The target was adaptor related protein complex 2 subunit mu 1, shown here with what may be just one domain: MIGGLFIYNHKGEVLISRVYRDDIGRNAVDAFRVNVIHARQQVRSPVTNIARTSFFHVKRSNIWLAAVTKQNVNAAMVFEFLYKMCDVMAAYFGKISEENIKNNFVLIYELLDGEAGGLARQRA

The starting design was a 94-residue helical minibinder: EEEEEEEEEERRVRRRYRRIVRILLKFKDGNKEEAIKIVEPIIEFLTLLAYLIDDDDEEYKKEKKDLSELLKLLRKLLKELKEEEEKEEEEEEQ

The site was largely helical. Binder helix 2 lay along a hydrophobic stretch of the target running from M77 through F81 and V88 to Y92, while helix 1 covered target Y92, L107 and E110 and reached the loop at G114 and E115. The loop after helix 2 and the start of helix 3 met target M1, Y20 and R21. All structures and binding outcomes here were computed, and none was measured.

The first variant, R15H+K28I+D54V, scored far below the starting design, which remained the reference. Binder R15 had formed a salt bridge with target E115, and D54 another with target R21; neither replacement held a steady contact, although binder D55 took over at R21. Binder R16 also lost its hydrogen bonds to the backbone of target E110 and L111. Disrupting polar contacts at both ends of the site probably accounted for the drop.

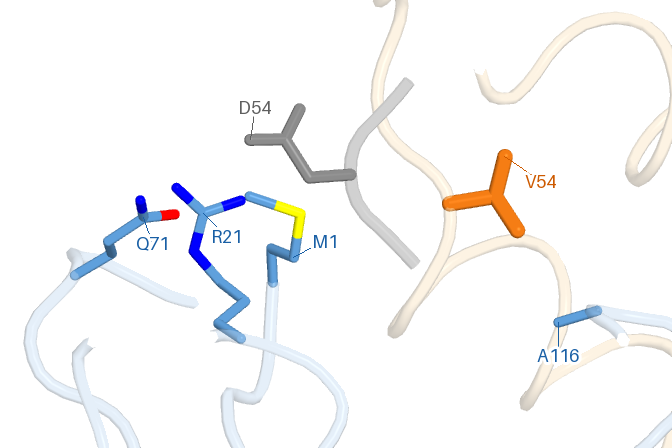
D54V near target M1, R21 and Q71, with the old side chain in gray, the new one in orange and target residues in blue. Throughout, dashed lines are the polar contacts of just the one model drawn; only those that persist from model to model count as bonds in the text.

R19Y+E44Y+F45W was inferior by the score. Binder Y19 and Y44 still packed on target E110 and K84, respectively, but gave up the salt bridges, with Y44 hydrogen bonding to target E80 instead. W45 touched the same residues as the phenylalanine, yet binder P41 came away from target D87 and V88, possibly because the larger ring propped up helix 2.

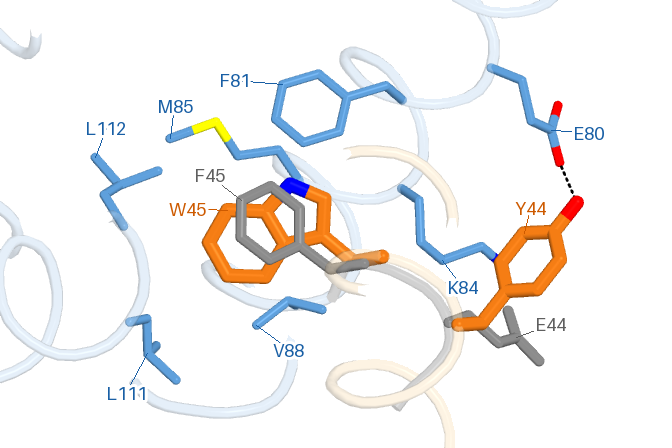
F45W and E44Y with target E80, F81, K84, M85 and V88.

I20K+L24Y+F27Y fell far below the reference. Binder K20 and Y24 both hydrogen bonded to the backbone of target E110, but positions 24 and 27 left target Y92. The pose shifted and binder R16 lost its backbone hydrogen bonds, so the new polar contacts seemed a poor exchange for the original seating of helix 1.

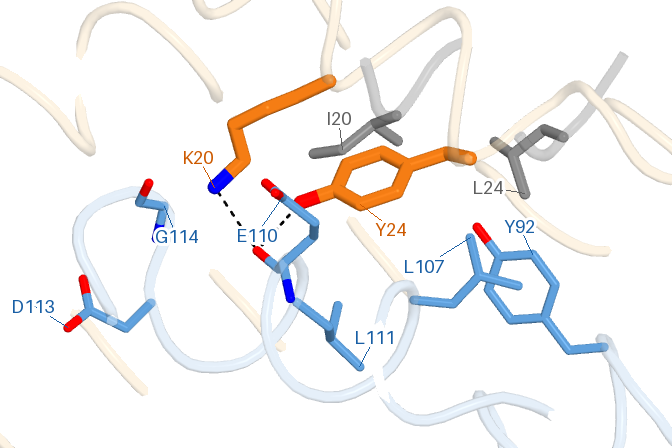
L24Y and I20K with target Y92, L107, E110 and L111.

R15G+R16A+F27Q scored below the reference. Binder Q27 kept the packing on target Y92 and added a hydrogen bond to its backbone. However, G15 could not pair with target E115, and A16 had no guanidinium to offer the carbonyls of target E110 and L111. Losing the arginines was the likelier cause.

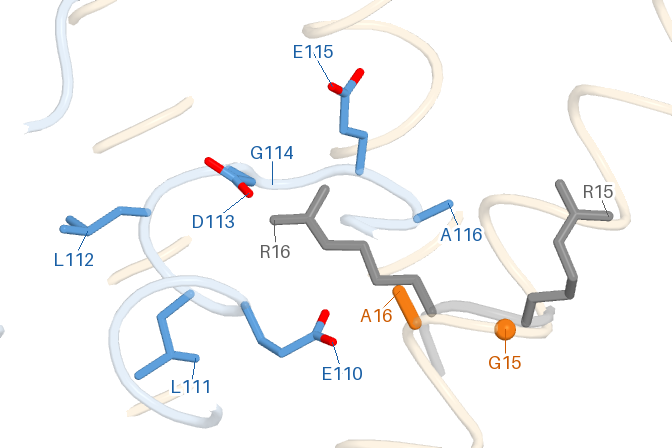
R16A and R15G with target E110, L111, G114 and E115.

I23L+F27Q+E63L was superior by the score and became the reference. Binder L23 packed on target V106 and L107, where the isoleucine had touched Y92 and L107, and its backbone hydrogen bonded to Y92. Q27 again bonded to the Y92 backbone, now with both arginines present. On helix 3, L63 replaced a glutamate that had only grazed the target and settled against target Y20. Each substitution added a plausible contact, but none could be credited alone.

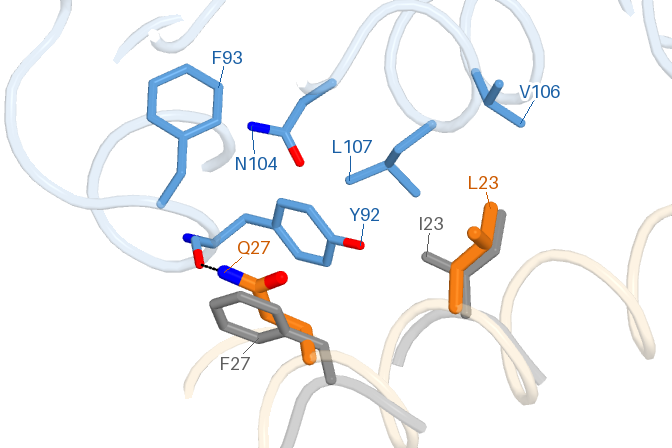
I23L and F27Q with target Y92, F93, V106 and L107.

With I20G+L23T+I42L, the design scored below this new reference. Binder G20 gave up the packing on target E110, T23 held no steady contact, and L42 kept target V88. The pose shifted, and binder R16 let go of E110. Smaller side chains probably left helix 1 underpacked, and glycine is a poor helix former besides.

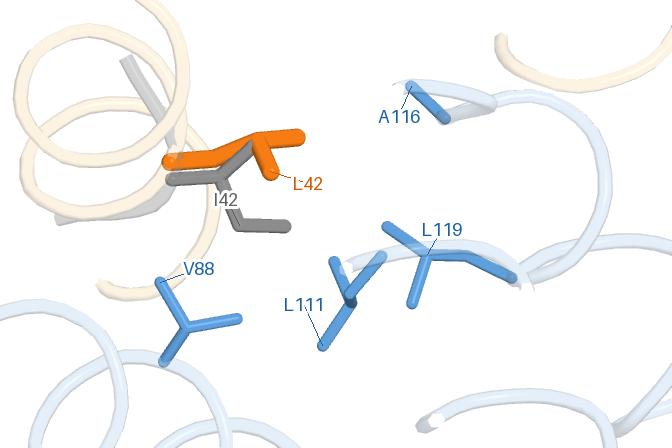
I42L with target V88, L111, A116 and L119.

A35L+Y60E+K62R scored above the reference and replaced it, keeping the earlier gains. Binder Y60 had packed on target Y20 and R21 and hydrogen bonded to the Y20 backbone, whereas E60 only brushed them. Positions 35 and 62 had no steady target contact before or after. The contacts did not explain the improvement; an effect on the binder's own fold was one possibility.

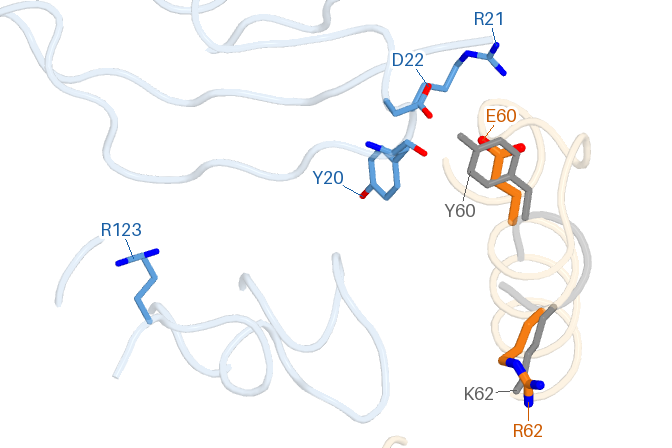
Y60E and K62R with target Y20, R21 and D22.

E44A+E69V+L71I left the score essentially unchanged and was not carried forward. Binder A44 still packed on target K84 without the salt bridge, and positions 69 and 71 stayed off the interface. That ion pair looked dispensable, as exposed ones often are.

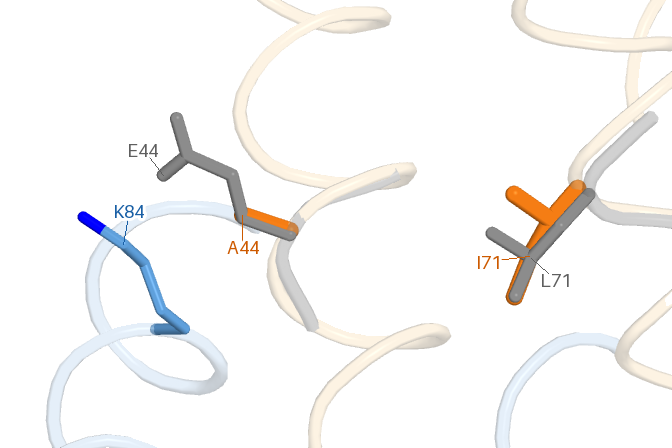
E44A and L71I, with target K84.

L23K+L52G+D54Y proved inferior by the score. Binder K23 preserved the leucine's contacts, which pointed to the other substitutions. L52 had packed among target I2, M77, V78 and F81 and made a backbone hydrogen bond with I2, but G52 scarcely reached M77. Y54 traded target M1 and the R21 salt bridge for packing on Y20. This end of the interface had apparently lost both hydrophobic filling and charge pairing.

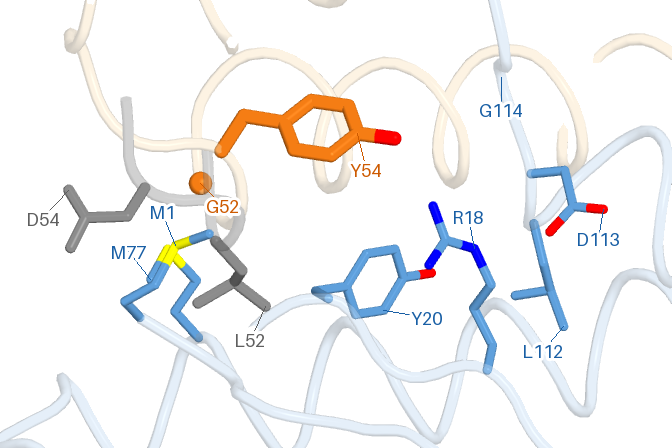
L52G and D54Y with target M1, R18, Y20 and M77.

R16A+E44A+I53V also scored below the reference. Binder V53 still packed on target Y20, and E44A had already been tolerated. Suspicion therefore fell on A16, which touched target E115 but had lost the hydrogen bonds to the E110 and L111 backbone. Carbonyls at the end of a helix make good partners for an arginine.

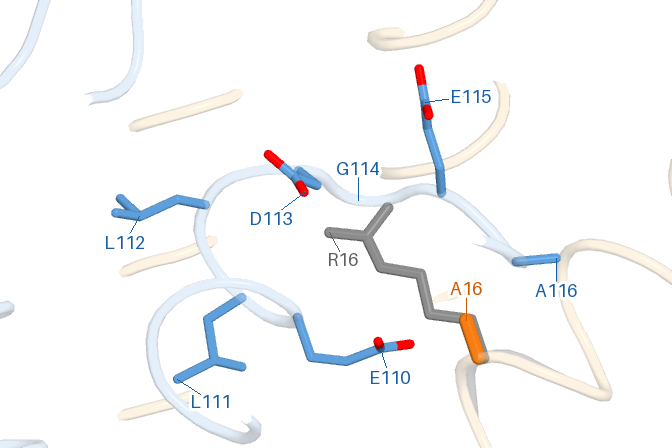
R16A with target E110, L111, G114 and E115.

R12N+R19Y+L49Y scored level with the reference and was set aside. Binder positions 12 and 19 lost their salt bridges to target E115 and E110, though Y19 packed on V106 and E110. Y49 kept the leucine's contacts with target Y20 and F81 and added hydrogen bonds to Y20 and the L112 backbone. Gains and losses may have cancelled, or each may have been small.

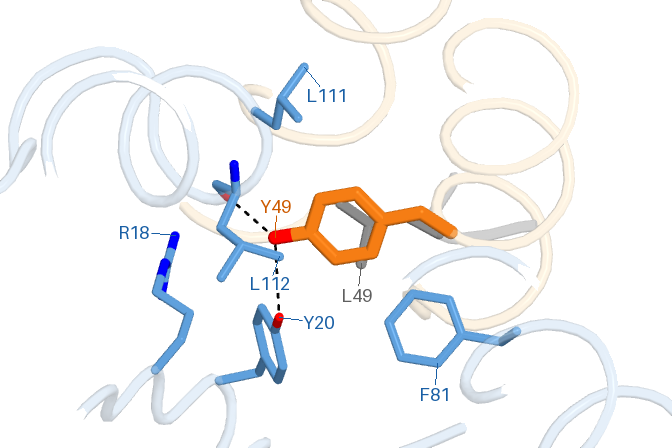
L49Y with target Y20, F81, L111 and L112.

L48N+I53L+E60A likewise made no real difference, and the reference stood. Binder N48 kept target F81 but lost E80, L53 packed on target Y20 as the isoleucine had, and A60 made no steady contact. Binder L63 came off Y20 as well, suggesting that this edge of the interface had some slack.

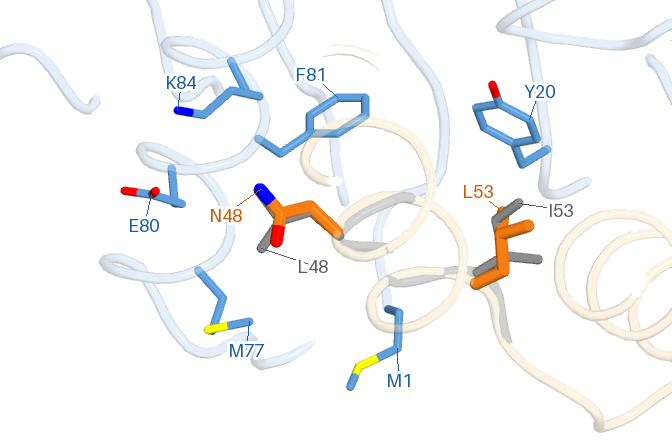
L48N and I53L with target Y20, M77, E80 and F81.

F45E+D54V+E59Y was far inferior by the score. The model could not place this variant with confidence, so its contacts could not be read. In the reference, binder F45 sat among target F81, K84, M85, V88 and L112, and a carboxylate would be expected to be costly in that mostly nonpolar patch. The other substitutions removed the acids that paired with target R21 and R121, and may have contributed.

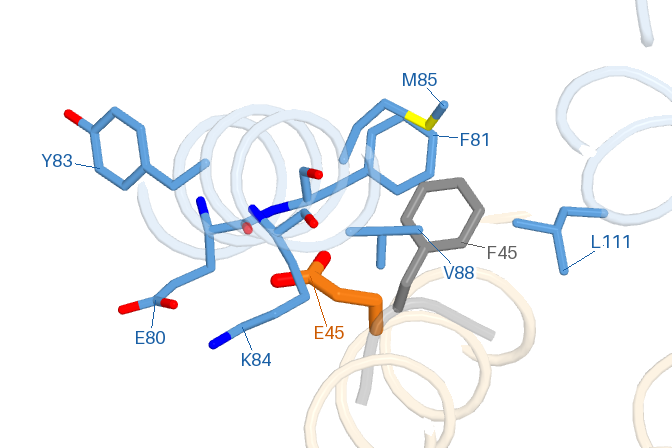
F45E, with the variant laid onto the reference pose, beside target F81, K84, M85 and V88.

Q27G+L49Y+L52W came in below the reference. Binder G27 lost both the packing and the hydrogen bond at target Y92. Y49 repeated its earlier hydrogen bonds, while W52 kept the leucine's packing partners and added target M1, but lost the backbone bond to I2. Binder I53 and L63 also left target Y20. Since L49Y had been tolerated, the glycine or crowding by the tryptophan seemed more likely responsible.

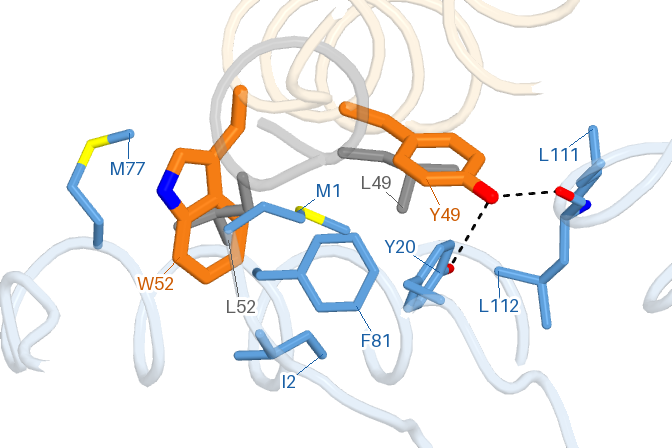
L52W and L49Y with target M1, I2, Y20, M77 and F81.

For K28H+P41K+I53L the score was about even, and nothing was adopted. Binder H28 hydrogen bonded to the backbone of target Y92, where the lysine had used A91. K41 packed on target D87 and A91, more contact than the proline had made, and L53 stayed on target Y20. These rim positions appeared permissive.

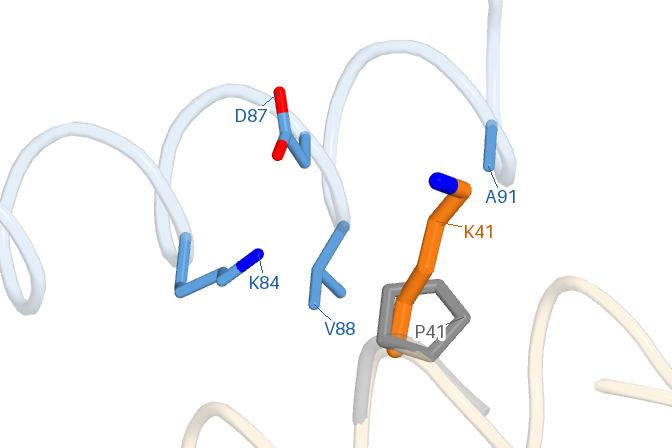
P41K with target K84, D87, V88 and A91.

F45A+L49S+E59D scored far below the reference. Binder A45 retained only target K84, abandoning F81, M85, V88 and L112. S49 kept target F81 but lost Y20, and the shorter D59 no longer paired with target R121. Positions 45 and 49 lie a turn apart, so shrinking both probably hollowed out the middle of the interface.

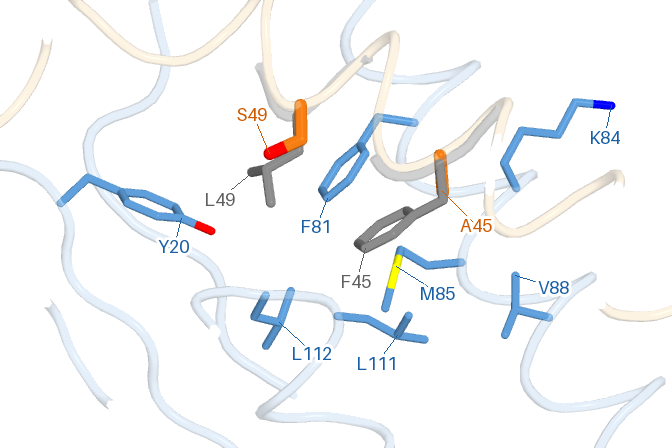
F45A and L49S with target Y20, F81, M85, V88 and L112.

L23R+E44S+D54E was neither superior nor inferior by the score and was not kept. Binder R23 packed on target V106 and L107, presumably through its aliphatic stem, and S44 touched target K84 without a salt bridge. E54 also lost its salt bridge but stayed against target M1 and R21, which neither valine nor tyrosine had been seen to do.

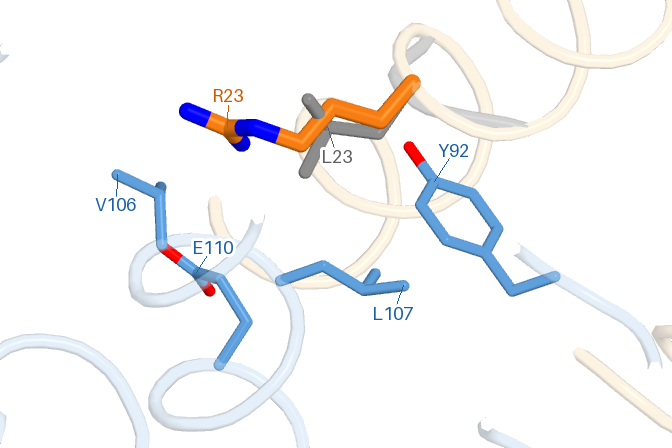
L23R with target Y92, V106, L107 and E110.

The best design overall carried I23L+F27Q+E63L together with A35L+Y60E+K62R. It scored far above the start, with a confidently predicted interface, and its sequence was: EEEEEEEEEERRVRRRYRRIVRLLLKQKDGNKEELIKIVEPIIEFLTLLAYLIDDDDEEEKRLKKDLSELLKLLRKLLKELKEEEEKEEEEEEQ

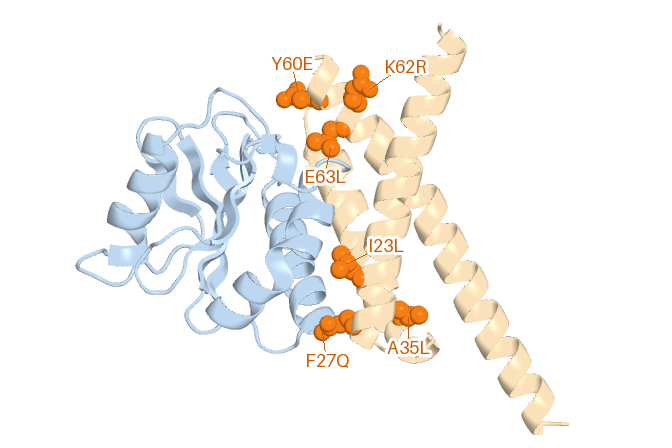
The final complex, with the target in pale blue, the binder in pale orange and side chains that differ from the start as orange spheres.

Although no substitution was tested alone, the predictions favored a hydrophobic face on binder helix 2: phenylalanine at 45 against target F81, M85, V88 and L112, leucine or tyrosine at 49 against target Y20 and F81, and leucine at 52 against target I2, M77 and V78. On helix 1 they favored arginine at 16 for the target E110 and L111 carbonyls, isoleucine at 20 on E110, a side chain with enough aliphatic length at 23 for V106 and L107, and leucine at 24 with glutamine at 27 on Y92. An acid at binder 54 suited target M1 and R21, and every variant that replaced binder E59, the partner of target R121, scored far lower, though always with F45 changed too.

Binder positions 28, 41, 44, 48 and 53 tolerated some change, and the salt bridge to target K84 appeared optional. The predictions argued against shrinking or charging F45, using tryptophan at 45 or 52, placing glycine at contact positions, and making any change that pulled R16 off the target backbone.